# Side-chain recognition between a minibinder and an ABC transporter permease

The target is a bacterial ABC transporter permease, or possibly one domain of it.

Target sequence: MPDNRPVFHILAVGWDHSAWQGGFYPDDLPEDWRLTYYANEVPMALWCKADEAQVESWIDDVEEGFRFYLALAGGGCDPVAVANLLGDNLGGVVVDSVVETTRTGNIPRFTLATKGQQLSEKVSPAYRLAAESLGDLRAQRALLESLAGQVPEGADVLLFIEGERMDMAVLKDLRQLAQLLGLA

Starting binder sequence: LENSFFMVRVIRNGTILDVYMKYKTHRSILVVDDDGKIHKFETDQKTMKKILKEAFKNKDFTVEDVREILSR

A model of the two together, with the target as the first chain:
């Protein structure tokens, strides 16, 4: 029997956080190395805004396996133009649950959802998580098991963790736990 | 690599590139070639970034690419 468990992609919102110096980033890490350092530890990130020049410089800072996910809330960039610039480094876009836009083409779409929301069978959901709610192993496990029971069979699921003061240990712990549970 | 921190590892067809640095100082690039021989280079952070960019893009990256970039 094939294993149809969901696959959880656990990522941060951005990488350019001065608050991470002296913790996740070494104290003396140059600012223009933050993305490269992040990408060595976490294979994907969410971002909300960028101009096209920034996008081109980002491709130079990561290897071909790294994935950027674009949040379209509020707009400001053309997802098709960004997809052309990023090529295989674009993992997908995150949209609201009632998005009427048709301008995402063949870009993989992830739909913002809330915990407990009923989901149609073919939805790839994205969940916004607050780091302070995931401070211990019990909370992390309860989250992952609850979502695994709610999402469509075999779904790709984005979990993005917010918090400029977040210790990256939360993200790394959650990723490790998901791997141990067979969900990543 | 005393007084340095590991930054990133890139693997290309048996070649391993490890980059180490410390703020405001030049640090080392260690390259393990496909024979397992270790090559050590020292350079500045700007040149390290150029070497990393080539390693990220070139699936046939080797120690000779490091030497070429350093000779520029």
């Amino acid at each position: 029997m094939p294993d149809n468990r969901p696959v959880f992609h656990i990522l941060a919102v951005g990488w350019d956080h001065s608050a991470w110096q002296g913790g996740f980033y070494p104290d003396d890490l140059p600012e223009d190395w933050r993305l490269t350092y992040y990408a060595n530890e976490v294979p994907m990130a969410l971002w909300c805004k960028a101009d096209e020049a920034q996008v081109e410089s980002w491709i130079d800072d990561v290897e071909e396996g790294f994935r950027f996910y674009l949040a379209l809330a509020g707009g400001g960039c053309d997802p098709v133009a960004v997809a052309n610039l990023l090529g295989d480094n674009l993992g997908g876009v995150v949209v609201d649950s009632v998005v009427e836009t048709t301008r995402t083409g063949n870009i993989p779409r992830f739909t913002l959802a809330t915990k407990g929301q009923q989901l149609s069978e073919k939805v790839s959901p994205a969940y916004r998580l607050a780091a302070e709610s995931l401070g211990d192993l019990r909370a992390q496990r309860a989250l992952l098991e609850s979502l695994a029971g709610q999402v469509p069979e075999g779904a790709d699921v984005l979990l993005f963790i917010e918090g400029e003061r977040m210790d990256m240990a939360v993200l790394k712990d959650l990723r490790q736990l998901a791997q141990l549970l067979g969900l990543a | 690599l005393e007084n340095s921190f590991f930054m990133v590892r890139v693997i290309r067809n048996g070649t391993i590139l490890d980059v180490y640095m410390k703020y405001k100082t030049h640090r080392s690039i260690l390259v393990v070639d496909d024979d397992g021989k270790i090559h050590k280079f020292e350079t500045d952070q700007k040149t390290m970034k150029k070497i990393l960019k080539e390693a990220f893009k070139n699936k046939d990256f080797t120690v000779e690419d490091v030497r070429e970039i350093l000779s520029r």

All structures and binding outcomes here are computed predictions, not laboratory measurements.

## The first strand at target Trp33

The first variant carries M7V. In the starting design, Met7 of the binder's first strand rests against target Leu29, Trp33 and Tyr37. The mutation is predicted to stabilize the complex greatly, and this variant becomes the reference, the design on which further mutations are made and judged. Val7 keeps Trp33 and Tyr37 but gives up Leu29, while binder Lys49 gains packing against target Asp32. Compact, β-branched valine favors strands and may fit this aromatic surface with less cost in flexibility.

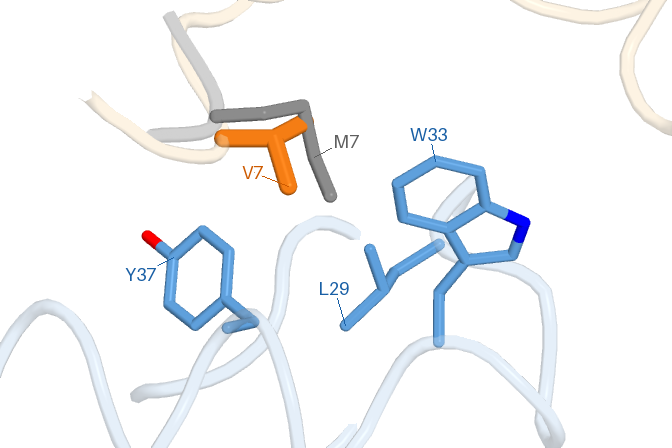
M7V beside target Leu29, Trp33 and Tyr37, with the old side chain gray, the new one orange and target residues blue. Each close-up shows one of several predicted models, with close polar atoms joined by dashes; a bond that most other predictions lack is treated as absent in the text.

## The acidic stretch from target Asp60 to Glu64

F56R replaces a phenylalanine in the binder's first helix that lies across target Asp61, Val62 and Glu63. The variant scores below the reference. Arg56 hydrogen-bonds to the backbone of target Asp60 and Asp61 and still touches Val62 and Glu63, while the salt bridge from binder Arg12 moves from target Glu64 to Glu63. Even among acidic residues, a ring's broad packing surface seems worth more here than an added positive charge.

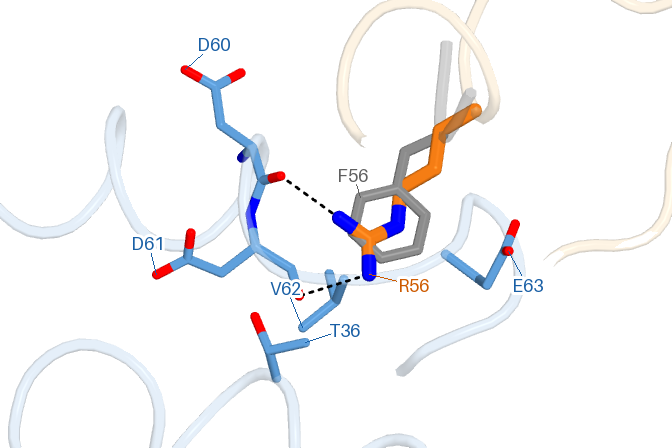
F56R with target Thr36 and the stretch from Asp60 to Glu63.

In the first strand, V10R changes a valine that only grazes target Glu63. It is predicted to be very harmful. No reliable bound arrangement emerges, so contacts cannot explain the result. The valine may matter mainly for supporting the binder's own fold.

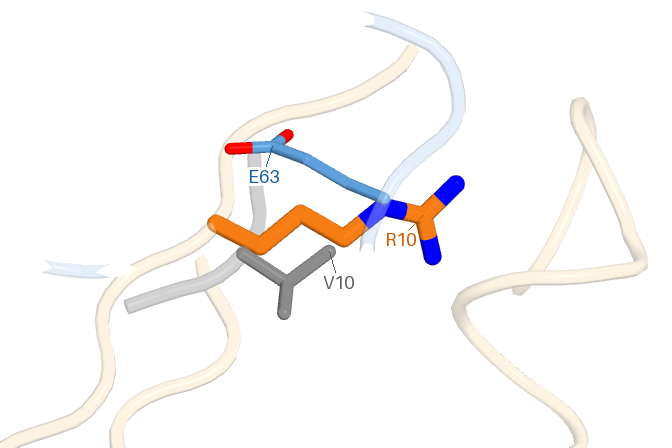
V10R near target Glu63.

## Around the ring of target Trp33

Binder Lys49, in the first helix, lies against target Asp32 and Trp33, hydrogen-bonds to the Asp32 backbone and forms a salt bridge with target Asp61. With K49I, the design underperforms badly in silico and cannot be placed on the target with confidence. Isoleucine can make neither polar interaction, which probably accounts for the loss.

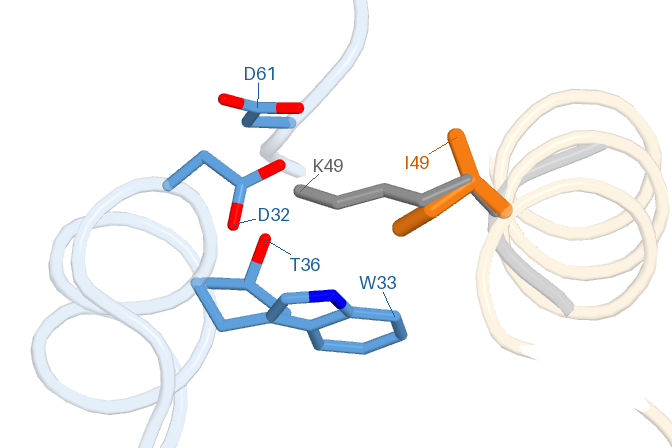
K49I overlaid on the reference pose, with target Asp32, Trp33, Thr36 and Asp61.

V7R revisits the strand valine that contacts target Trp33 and Tyr37. This variant scores far below the reference. Arg7 leaves both rings and merely brushes target Asn40. Binder Phe5 loses target Pro26, Asp28 and Leu29, while binder Phe6 moves onto target Pro26, Leu29 and Trp33. The strand appears to rearrange because a long, charged side chain does not fit a site suited to a small, nonpolar one.

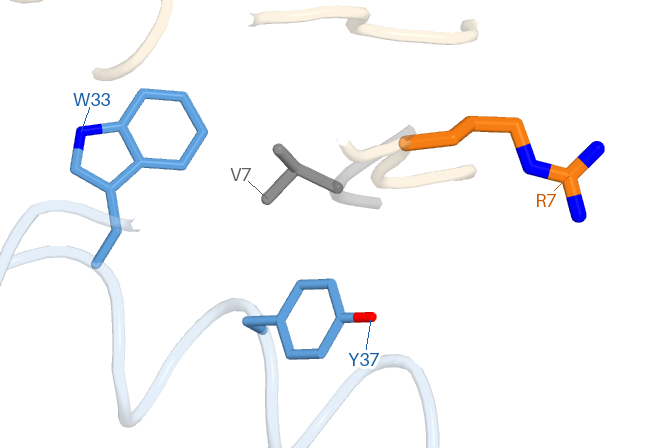
V7R beside target Trp33 and Tyr37.

M21A shortens a second-strand methionine that reaches target Pro30 and Trp33. The mutation is predicted to destabilize the complex severely, and the binding geometry becomes uncertain. Alanine is probably too short to fill the space beside these two rings.

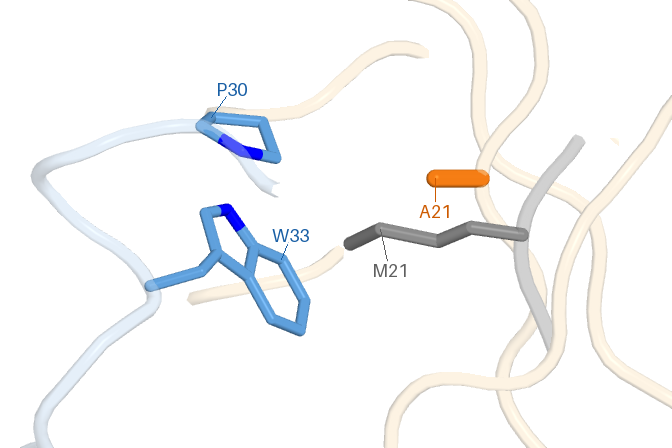
M21A with target Pro30 and Trp33.

## The target loop around Asp28

Phe5, early in the binder's first strand, covers target Pro26, Asp28 and Leu29. Exchanging its ring through F5H puts the variant far below the reference, with no dependable model of the complex. Histidine is smaller and more polar, and may be a poor partner for the loop's proline and leucine.

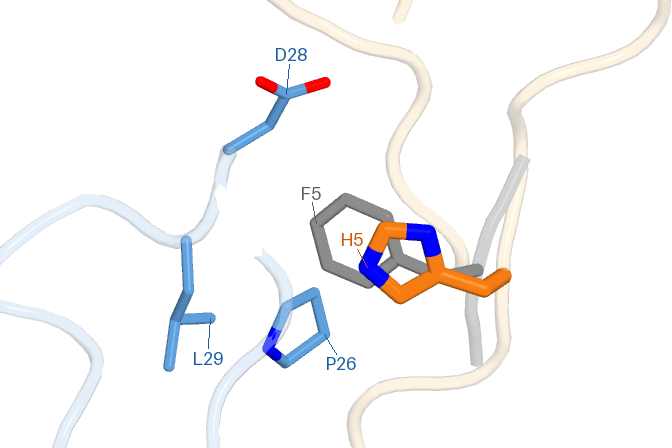
F5H overlaid on the reference pose, with target Pro26, Asp28 and Leu29.

## The lysines of the binder's first helix

K49F puts an aromatic ring in place of the lysine that links target Asp32, Trp33 and Asp61. A large destabilization is predicted, and the binder's placement is unresolved. Phenylalanine could in principle stack on the tryptophan, but that apparently cannot replace the lysine's hydrogen bond and salt bridge.

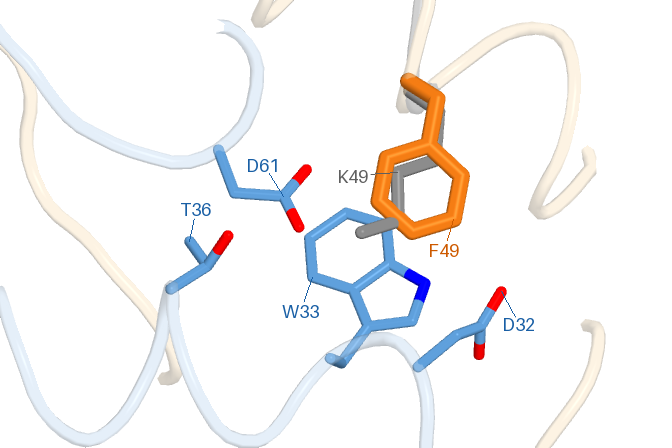
K49F overlaid on the reference pose, with target Asp32, Trp33, Thr36 and Asp61.

One turn along the helix, K53L changes a lysine that both leans on target Asp60 and pairs with its charge. The variant underperforms by a wide margin in silico and yields no trustworthy bound structure. Leucine would leave the carboxylate facing a nonpolar group, a likely cause of the drop.

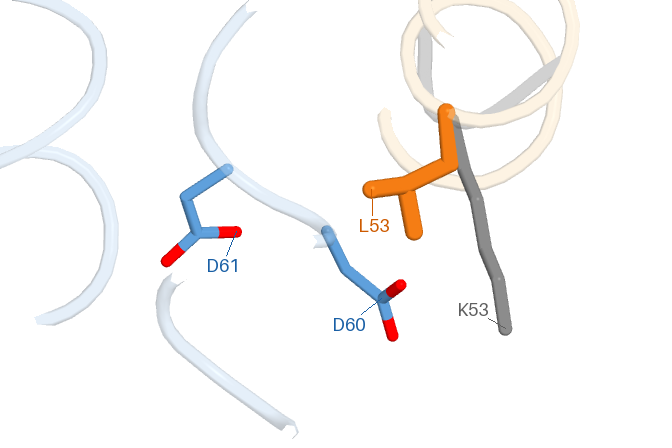
K53L overlaid on the reference pose, with target Asp60 and Asp61.

K49E reverses the charge of the lysine that contacts target Asp32, Trp33 and Asp61. It is predicted to be very harmful, again leaving the binding mode undefined. Glutamate would probably be repelled by the two aspartates. With aliphatic, aromatic and acidic replacements all faring poorly, the position seems to need a positively charged hydrogen-bond donor.

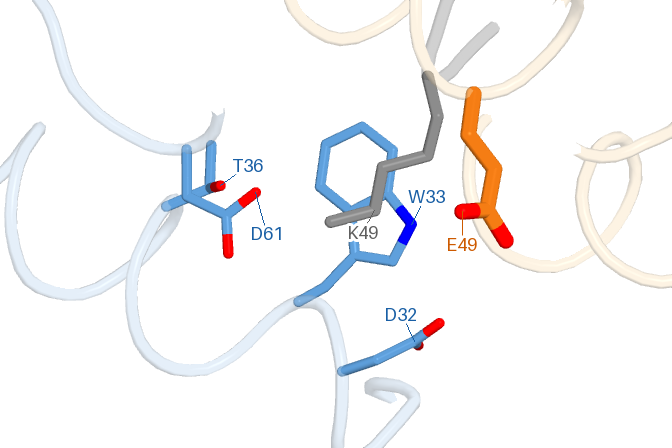
K49E among target Asp32, Trp33, Thr36 and Asp61.

## The first strand at target Thr36 and Asn40

V8M lengthens a strand residue that sits against target Thr36 and Asn40. The design scores far below the reference. Met8 keeps both partners and reaches target Trp33, but binder Val7 loses that tryptophan and binder Phe5 loses target Leu29. Binder Arg12 also trades target Glu64 for Glu63. The longer side chain seems to win its new contact by displacing its neighbors.

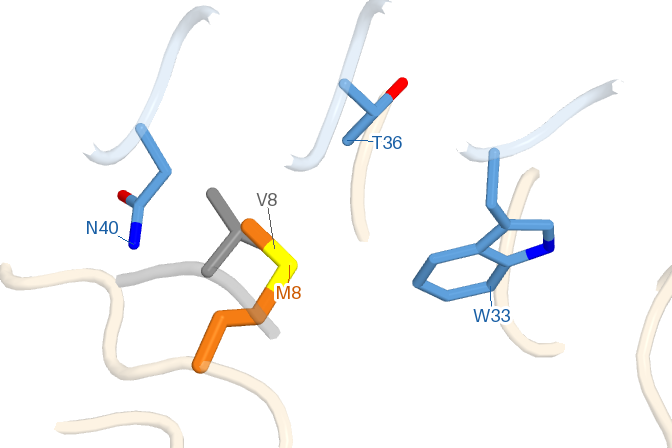
V8M with target Trp33, Thr36 and Asn40.

## A binder loop and the rim of the interface

D35G alters a binder loop aspartate that has no persistent contact with the target. The variant outperforms the reference by far in silico and takes its place, so M7V and D35G are both carried forward. Gly35 makes no lasting contact either, but the interface shifts elsewhere. Binder Arg12 adds a salt bridge to target Glu63, binder Lys57 forms one with target Asp60, and binder Lys24 gains a backbone hydrogen bond to target Asp28. Binder Gln45 lets go of target Pro30, Asp32 and Trp33. Glycine permits backbone angles that other residues resist, so it may relax the loop and let the binder settle differently.

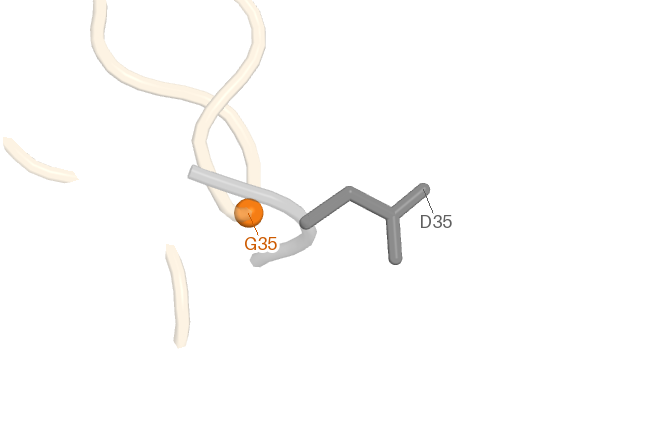
D35G in its binder loop, with no target residue near enough to be drawn.

K57V replaces the helix lysine now paired with target Asp60. The mutation is predicted to be harmless but brings no clear gain, and it is not kept. Val57 has no regular target partner. The lost salt bridge may be dispensable because binder Lys53 already engages the same aspartate.

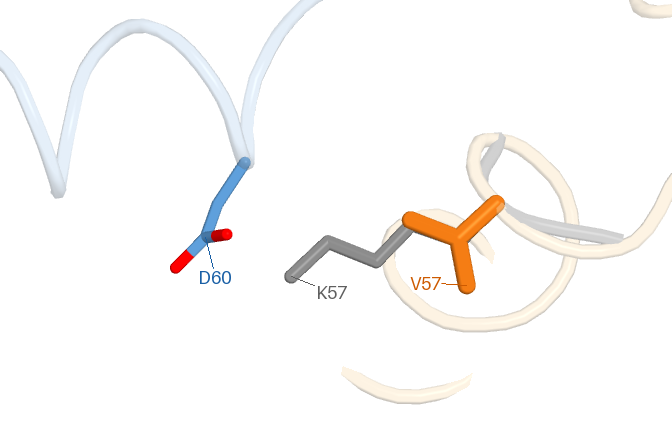
K57V near target Asp60.

## The start of the binder's first strand

F6R changes a phenylalanine that only skims target Tyr37 and Asn40. The variant scores about level with the reference, which stays in place. Arg6 lightly touches Tyr37, binder Val7 gains target Leu29, and binder Lys49 loses its packing against target Asp32. Tolerance of so different a side chain suggests that position 6 contributes little to recognition.

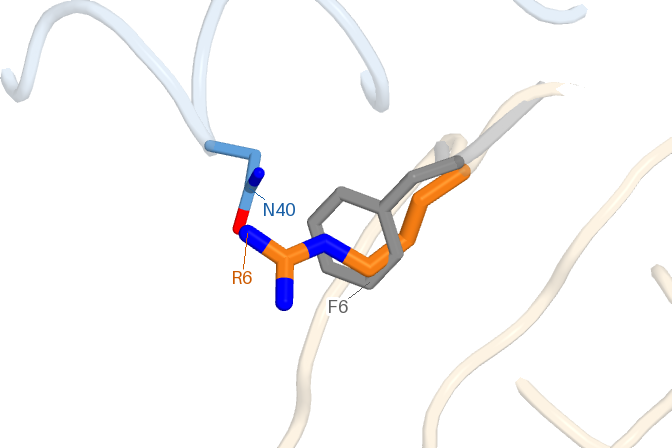
F6R near target Asn40.

F5Y adds a hydroxyl to the ring that covers target Pro26, Asp28 and Leu29. Predicted stability is essentially unchanged, and the reference keeps Phe5. Tyr5 retains those contacts and adds hydrogen bonds to the backbone of target Asp28 and Leu29, which may only repay the cost of taking these groups out of water. Together with F5H, this suggests that the six-membered ring is what counts.

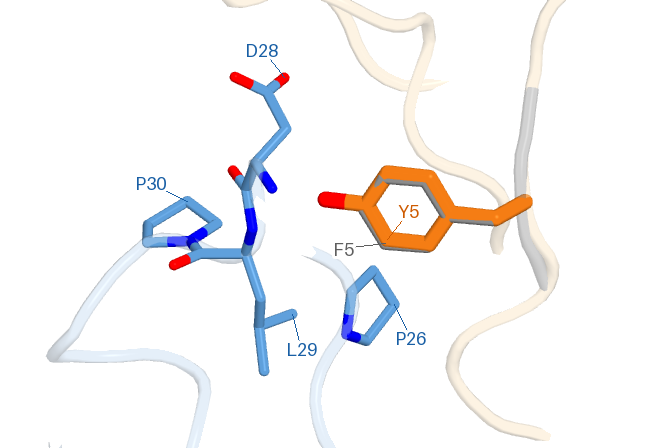
F5Y with target Pro26, Asp28, Leu29 and Pro30.

## The interface as a whole

The best design combines M7V and D35G, and it far outperforms the starting binder in silico, with a confidently modelled interface.

Final binder sequence: LENSFFVVRVIRNGTILDVYMKYKTHRSILVVDDGGKIHKFETDQKTMKKILKEAFKNKDFTVEDVREILSR

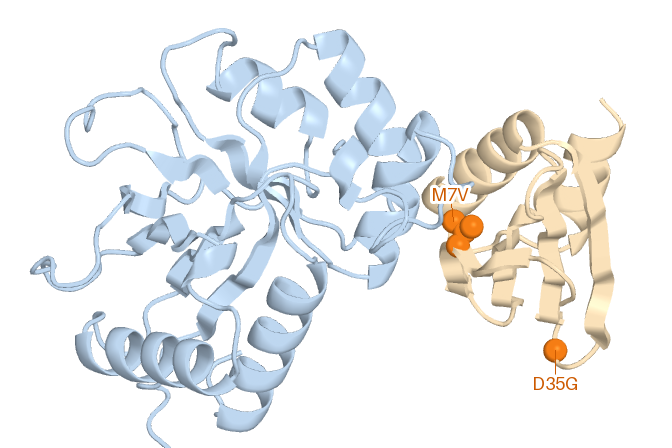
The final complex, with the target pale blue, the binder pale orange and the changes M7V and D35G as orange spheres.

The predictions favor a binder that surrounds target Trp33 with nonpolar surface, here from binder Val7, Val19, Met21, Met48, Leu52 and the stem of Lys49. Size matters around this core: compact valines are preferred at binder positions 7 and 8, and methionine's reach at 21. On either side, the models favor aromatic rings, with phenylalanine or tyrosine at 5 against target Pro26, Asp28 and Leu29, and phenylalanine at 56 against target Asp61 to Glu63.

For the acidic stretch, the predictions favor binder Lys49 paired with target Asp61 and binder Lys53 with target Asp60. Binder Arg12 bridges target Glu63 and Glu64, although no variant tests it. Glycine is preferred to aspartate at binder loop position 35, while positions 6 and 57 each tolerate a substitution. The binder changes to avoid, on these predictions, are removing the positive charge at 49 or 53, placing arginine at 7, 10 or 56, lengthening Val8, trimming Met21 and putting histidine at 5.